# A nanobody against acylphosphatase, swap by swap

The target is acylphosphatase from Turneriella parva, a small enzyme that hydrolyses acyl phosphates.

Target sequence: MALKRRRYLISGRVQGVGYRQFACDTARLMKIAGWVRNLPTGEVEAEAQADEVTLQAYEAKLQKGPALARVQQVAIQDLPVNPSENKAFEIRR

Starting nanobody: QVQLVESGGGLVQAGGSLRLSCAVSGRTLSTYAVGWFRQAPGKEREFVAGILWSGGFTYVADSAKGRFTISRDNAKNSVYLQMDSLKPEDTALYYCAALRPRRGFIVNTASNYDYWGQGTQVTVSS

The site lies mostly on the target's β-strands. The nanobody's CDR3 loop pairs backbone to backbone with target Val74 and Ile76, while CDR2 rests against target Leu9, Leu39 and Gln77. Numbering is sequential along each chain, not by an antibody scheme.

All structures and changes in binding here are computed, not measured. Every swap is in the binder, and each variant is built on and compared with the reference, the best design so far.

## CDR2 and CDR3 across the site

Is G55R/P101E/I106K predicted to bind more tightly or more loosely than the starting design? Binder Gly55 and Pro101 have no steady target contact, and Ile106 packs on target Ile76.

Result: More tightly, by prediction, so it becomes the reference. Arg55 forms a salt bridge with target Glu43 and a hydrogen bond to the backbone of target Thr41. Glu101 hydrogen-bonds to target Gln73, which binder Tyr32 no longer packs on. Lys106 keeps the old packing and pairs with target Asp78, though it lies near positive target Arg6. The added polar contacts probably help, but no one swap can be credited.

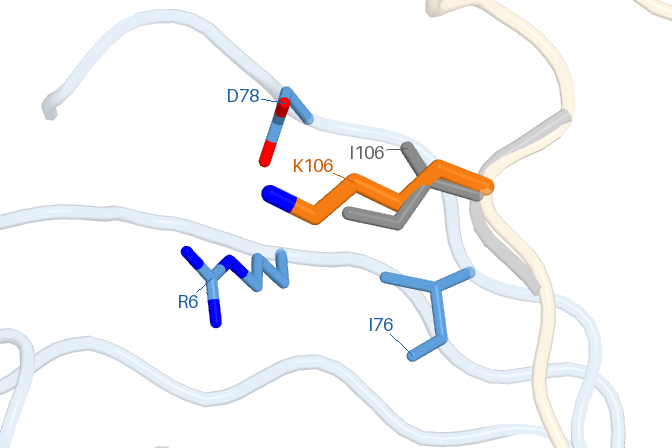
I106K beside target Arg6, Ile76 and Asp78, with the old side chain gray, the new one orange and target residues blue. In every panel, a dashed line is a polar contact in that particular model; only those that persist from model to model count as bonds in the text.

What does R55D/R103K/F105L do to predicted binding? Binder Arg55 pairs with target Glu43, Arg103 hydrogen-bonds to target Gln63, Val71 and Val74, and Phe105 packs on target Gln73 and Ala75.

Result: It weakens predicted binding greatly, and no reliable pose emerges. Asp55 would face a like charge, lysine offers fewer hydrogen-bonding groups than arginine, and leucine lacks the flat ring. Any of these could be responsible.

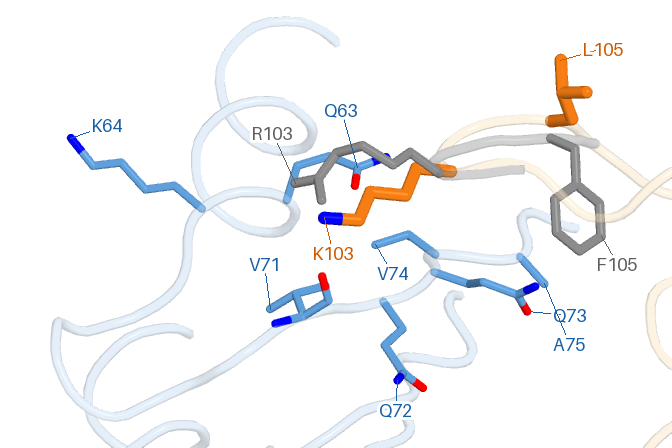
R103K/F105L laid onto the earlier pose, near target Gln63, Val71, Gln73 and Ala75.

Were the binder to carry F57Y, how would it fare? Its Phe57 packs on target Leu9, Leu39 and Glu43.

Result: Likely better than the reference, which it replaces. Tyr57 still packs on both leucines and adds a hydrogen bond to target Glu45. Tyrosine seems to suit a hydrophobic patch with an acidic rim, the ring covering one and the hydroxyl reaching the other.

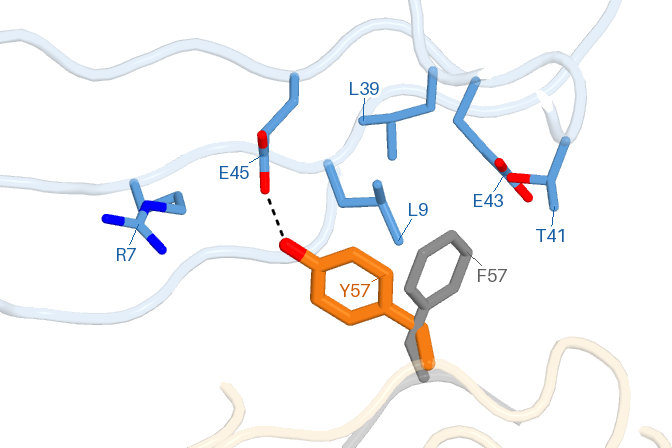
F57Y among target Leu9, Leu39, Glu43 and Glu45.

## Around target Gln73 to Asp78

Is Y59F/R103Q/N108S worth making? Binder Tyr59 packs on target Gln77, and Arg103 bonds to target Gln63, Val71 and Val74. Asn108 packs on target Gln77 and Asp78 and hydrogen-bonds to the latter's backbone.

Result: Probably not; binding is predicted to fall. Phe59 adds packing on target Leu9, but Gln103 keeps only the backbone pairing with target Val74, and Ser108 stops packing on target Asp78. The shorter side chains at 103 and 108 are plausible causes.

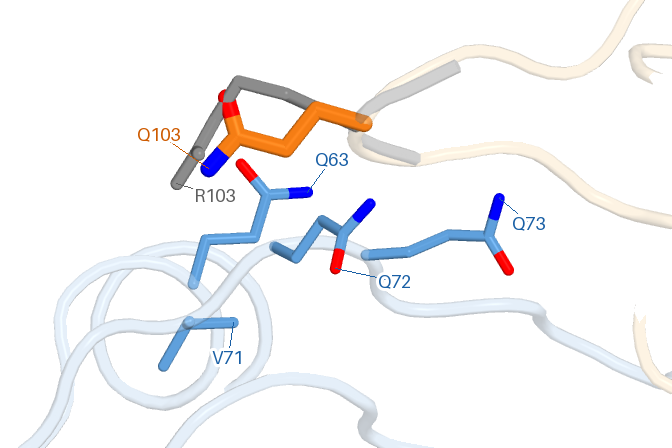
R103Q near target Gln63, Val71, Gln72 and Gln73.

True or false: L52I/R102I/N108D lowers predicted affinity. Binder Leu52 grazes target Leu9 and Ala75, Arg102 grazes target Gln73, and Asn108 sits against target Gln77 and Asp78.

Result: True, predicted binding drops sharply, and the model cannot place the binder with confidence. Asp108 would bring a negative charge beside target Asp78, though the two branched isoleucines could also disturb their loops.

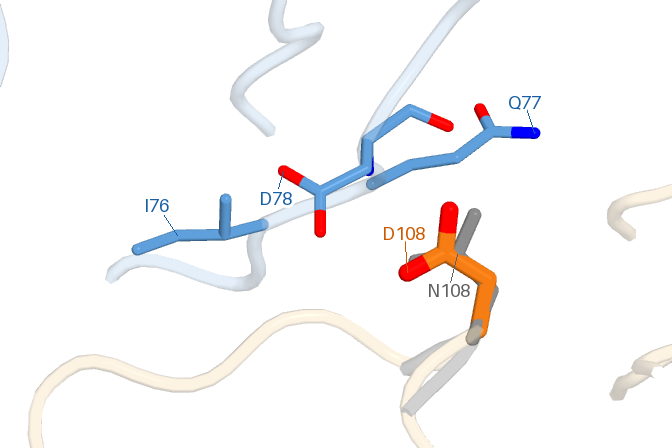
N108D laid onto the earlier pose, beside target Ile76, Gln77 and Asp78.

Does L52M alone give tighter or looser predicted binding? Binder Leu52 has only glancing contact with target Leu9 and Ala75.

Result: Far looser, according to the model. Met52 packs on both target residues, so the contacts do not explain the loss. Leucine's shape may support the binder's own loops.

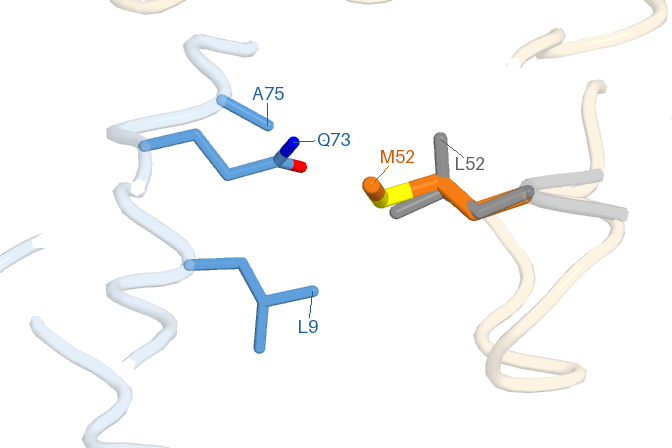
L52M near target Leu9, Gln73 and Ala75.

What does Y59F do on its own? Binder Tyr59 packs on target Gln77.

Result: Nothing notable; predicted binding holds steady and the reference stays. Phe59 packs on the same residue. Binder Val60 gains a backbone hydrogen bond to target Gln77, while binder Lys65 comes near the like charge of target Arg7. The hydroxyl looks dispensable, which points to the other two swaps for the loss with Y59F/R103Q/N108S.

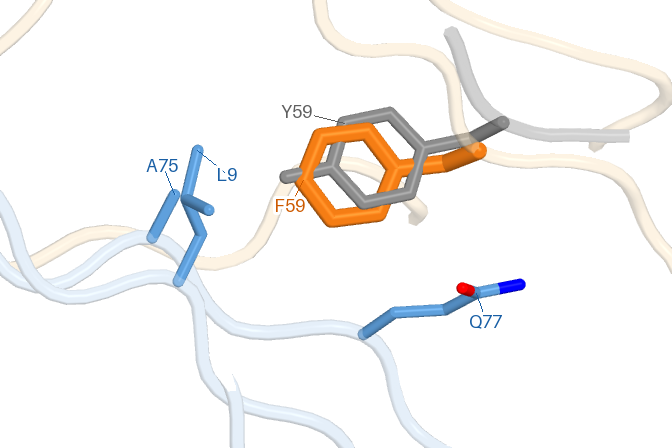
Y59F with target Leu9, Ala75 and Gln77.

How would a binder carrying Y59S/G104S/F105Y fare? Its Tyr59 packs on target Gln77, Gly104 lightly brushes target Gln63 and Val74, and Phe105 lies on target Gln73 and Ala75.

Result: Likely much worse than the reference, with no trustworthy pose. Losing the ring at 59 or crowding a hydroxyl in at 105 could be costly, but neither can be separated from the serine at 104.

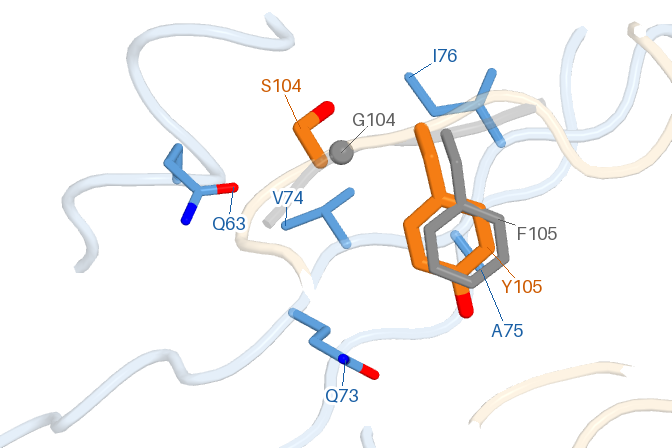
F105Y and G104S near target Gln63, Gln73, Val74 and Ala75.

Is T31D/Y59F/G104T worth trying? Binder Thr31 has no steady target contact, Tyr59 packs on target Gln77, and Gly104 hardly reaches target Gln63 and Val74.

Result: Probably, yes. A gain in binding is predicted, and this becomes the reference. Thr104 packs on and hydrogen-bonds to target Gln63, although binder Arg103 gives up a bond to that residue. Phe59 keeps its packing, and binder Val60 again bonds to target Gln77. Since Asp31 makes no steady contact and Y59F alone was neutral, Thr104 is the likeliest contributor, though it is not tested alone.

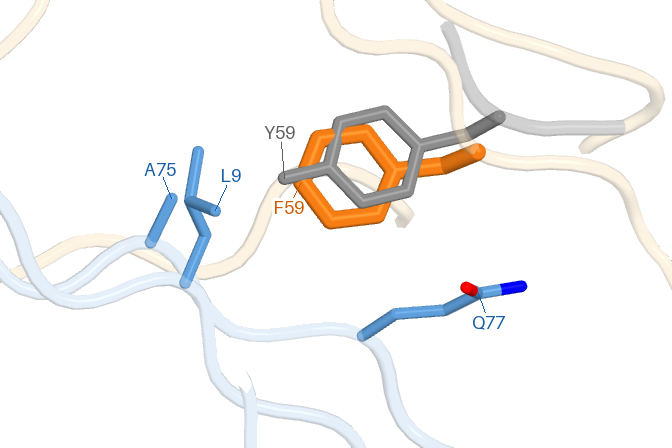
Y59F beside target Leu9, Ala75 and Gln77.

## The CDR3 strand and its neighbors

True or false: V107D makes the nanobody a weaker binder in the model. Its Val107 pairs with the backbone of target Ile76 and packs on target Gln77.

Result: True, it is predicted to be far weaker, and its position becomes uncertain. Valine favors β-strands, whereas aspartate suits them poorly and is costly to bury, so the swap may undo the backbone pairing.

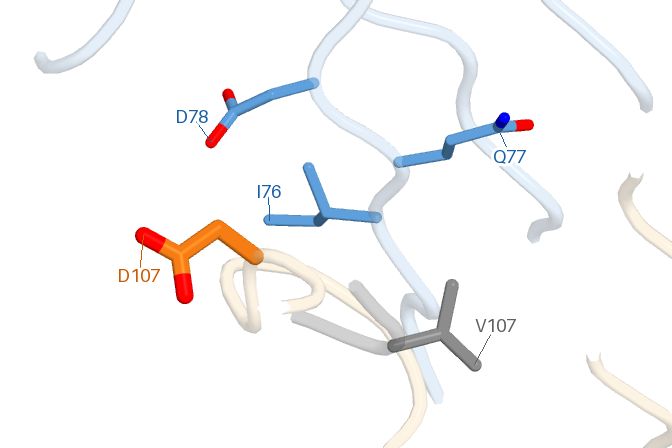
V107D laid onto the earlier pose, by target Ile76, Gln77 and Asp78.

Is R103H/F105V/K106Q expected to bind more tightly or more loosely? Binder Arg103 bonds to the backbones of target Gln63, Val71 and Val74. Phe105 covers target Gln73 and Ala75, and Lys106 contacts target Ile76 and Asp78.

Result: Much more loosely, the prediction says. The backbone pairing survives, but His103 bonds to target Gln72 in place of Gln63 and Val71. Val105 meets the same partners with a smaller surface, and Gln106 trades the salt bridge for a hydrogen bond. Strand pairing alone appears insufficient.

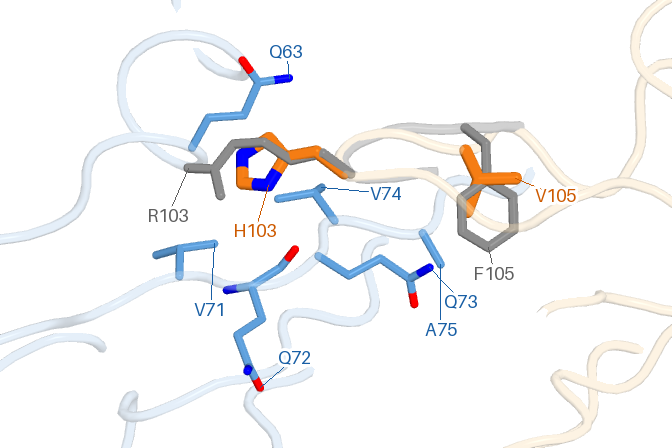
F105V and R103H along target Gln63, Val71, Gln72, Gln73 and Ala75.

What does K106I do to predicted binding? Binder Lys106 packs on target Ile76 and forms a salt bridge with target Asp78, close to target Arg6.

Result: Very little; predicted binding is unchanged, and Lys106 stays. Ile106 keeps only the packing on target Ile76. The lost attraction may be offset by relief from target Arg6, which suggests that the first variant's gain came mainly from Arg55, Glu101 or both.

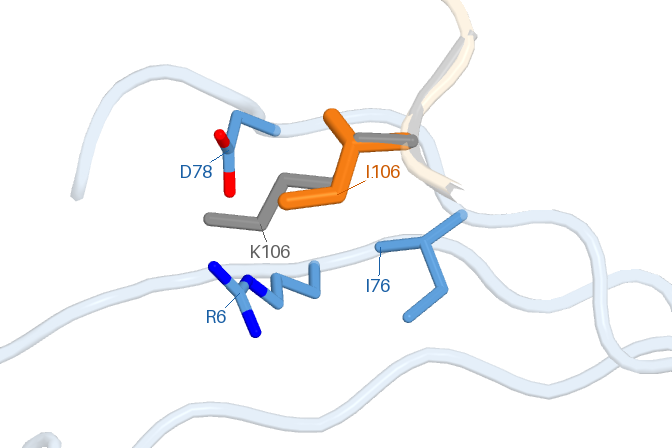
K106I with target Arg6, Ile76 and Asp78.

With F105R, how would the binder compare? Its Phe105 packs on target Gln73 and Ala75 and pairs with the backbones of target Val74 and Ile76.

Result: Likely far worse than the reference. Arg105 preserves the backbone bonds but loses both packing contacts, and new packing by binder Glu101 and Thr104 does not compensate. A flexible, charged chain seems a poor substitute for a hydrophobic ring here.

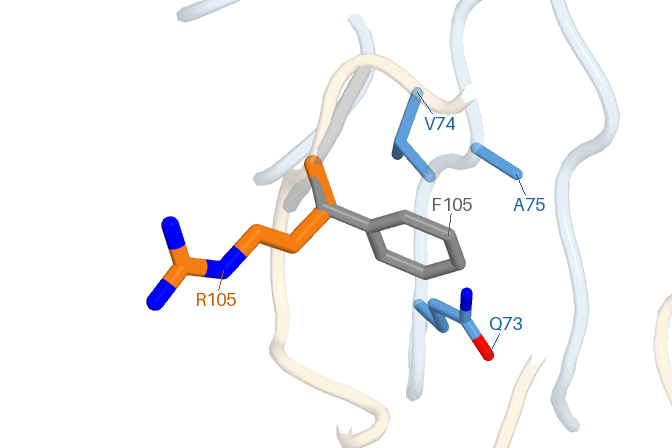
F105R over target Gln73, Val74 and Ala75.

## The flanks of the paired strand

Is F59V worthwhile? Binder Phe59 packs on target Gln77.

Result: Probably not; a drop in binding is expected. Val59 still touches target Gln77, but binder Val60 loses its bond there and binder Tyr57 stops packing on target Glu45. As tyrosine and phenylalanine perform alike, the ring's bulk probably helps seat this region.

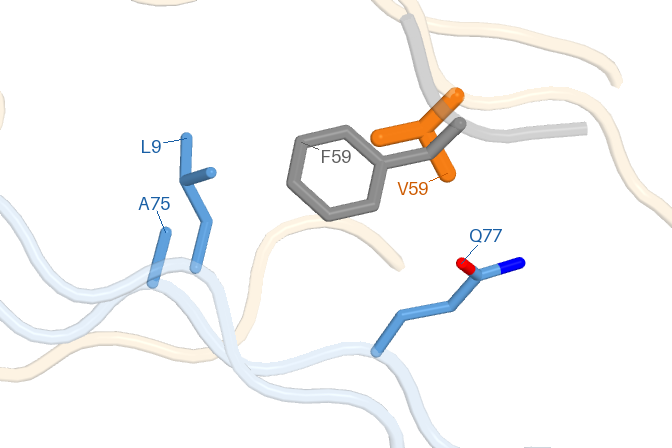
F59V near target Leu9, Ala75 and Gln77.

True or false: F59Y/K106I/N108D weakens predicted binding. Binder Phe59 packs on target Gln77, Lys106 contacts target Ile76 and Asp78, and Asn108 contacts target Gln77 and Asp78.

Result: True, and the predicted loss is large. Tyr59 and Ile106 still pack on target Gln77 and Ile76, respectively. Asp108 keeps the backbone bond but leaves target Gln77 and sets its charge beside target Asp78. The other two exchanges were each about neutral alone, so repulsion is the likely cause, perhaps worsened by removing the lysine.

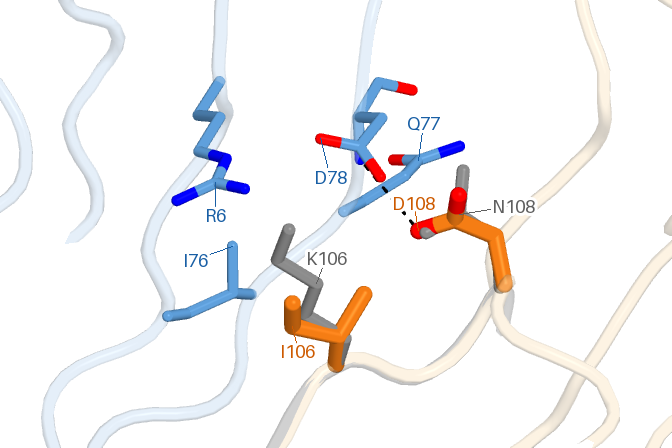
N108D and K106I with target Arg6, Ile76, Gln77 and Asp78.

Is Y57K/R103L/T104D predicted to bind more tightly or more loosely? Binder Tyr57 spans target Leu9, Leu39 and Glu45, Arg103 bonds to target Gln63, Val71 and Val74, and Thr104 bonds to target Gln63.

Result: Far more loosely, by prediction, and without a dependable pose. Lysine removes the ring from the leucine patch, leucine's side chain cannot hydrogen-bond, and aspartate adds a charge. Their shares of the loss are unknown.

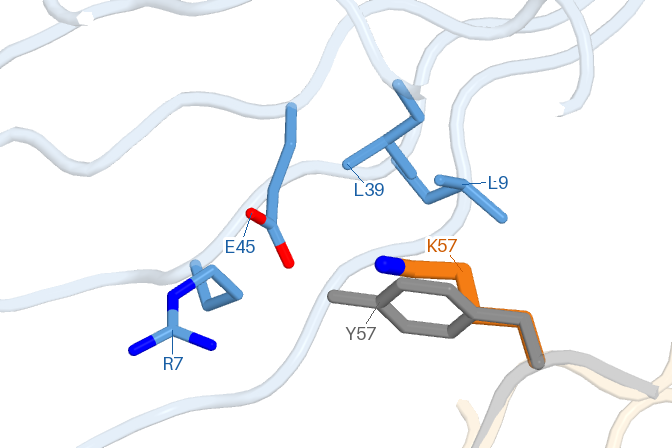
Y57K laid onto the earlier pose, near target Arg7, Leu9, Leu39 and Glu45.

What effect does N108R have? Binder Asn108 packs on target Gln77 and Asp78 and bonds to the latter's backbone.

Result: It weakens predicted binding severely, leaving the pose in doubt. Arginine might seem a natural partner for target Asp78, yet variants with either charge at 108 lose. The position probably needs asparagine's compact, neutral shape.

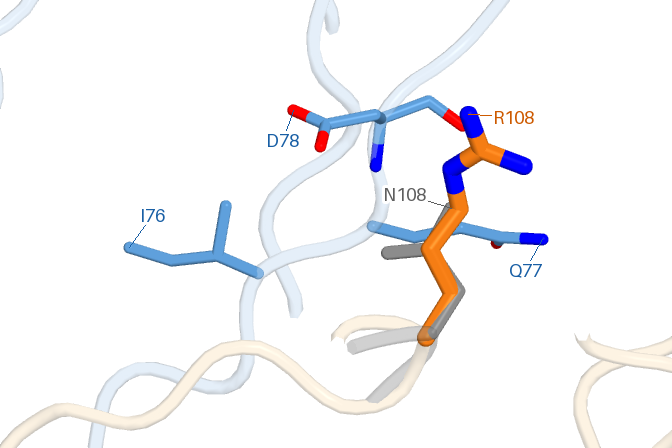
N108R beside target Ile76, Gln77 and Asp78.

Were the binder to carry E101A/T104Q/F105Q, how would it do? Its Glu101 hydrogen-bonds to target Gln73, Thr104 does so to target Gln63, and Phe105 packs on target Gln73 and Ala75.

Result: Likely much worse than the reference. Gln104 keeps the bond and also reaches target Glu59 and Ile76. However, Ala101 only grazes target Gln73, and Gln105 retains just its backbone pairing. The lost ring is a likely cause, as with F105R, though other losses may add to it.

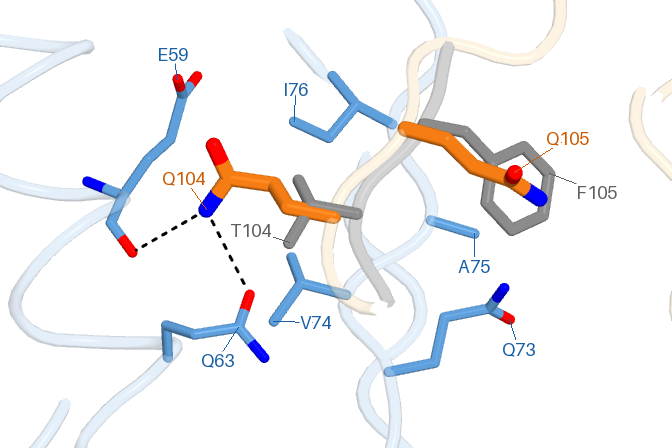
F105Q and T104Q near target Glu59, Gln63, Gln73, Ala75 and Ile76.

## What the target wants

The best design carries T31D/G55R/F57Y/Y59F/P101E/G104T/I106K. It is predicted to bind far better than the start, with a confidently modelled interface.

Final sequence: QVQLVESGGGLVQAGGSLRLSCAVSGRTLSDYAVGWFRQAPGKEREFVAGILWSRGYTFVADSAKGRFTISRDNAKNSVYLQMDSLKPEDTALYYCAALRERRTFKVNTASNYDYWGQGTQVTVSS

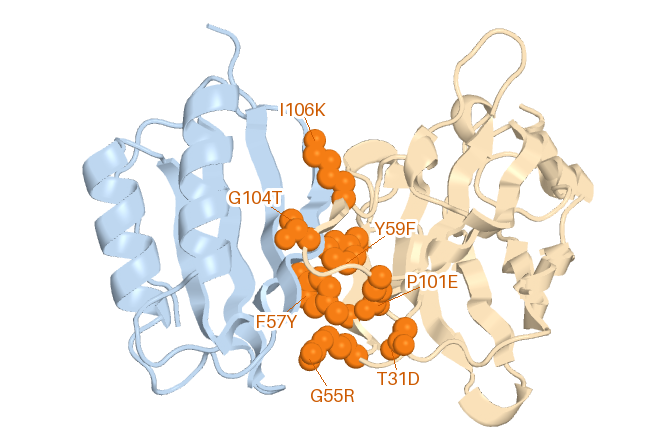
The final complex, with the target pale blue, the binder pale orange and side chains that differ from the start as orange spheres.

The predictions favor a CDR3 that pairs with the backbone of target Val74 and Ile76 and supports that pairing with well-fitted side chains. In the binder, these are Phe105 over target Gln73 and Ala75, strand-forming Val107, and compact, neutral Asn108. Arg103 appears to anchor the loop on the backbones of target Gln63 and Val71, though it is never changed alone. Position 106 accepts lysine or isoleucine.

Around that core, they favor binder Tyr57 between the target's leucine patch and Glu45, an aromatic ring at 59, and leucine at 52. Arg55, Glu101 and Thr104 supply polar partners for target Glu43, Gln73 and Gln63, respectively, with support only from combined swaps.

They argue against aspartate at binder position 107, either charge at 108, methionine at 52, and giving up the ring at 59 or 105. An added contact or salt bridge does not by itself ensure better predicted binding.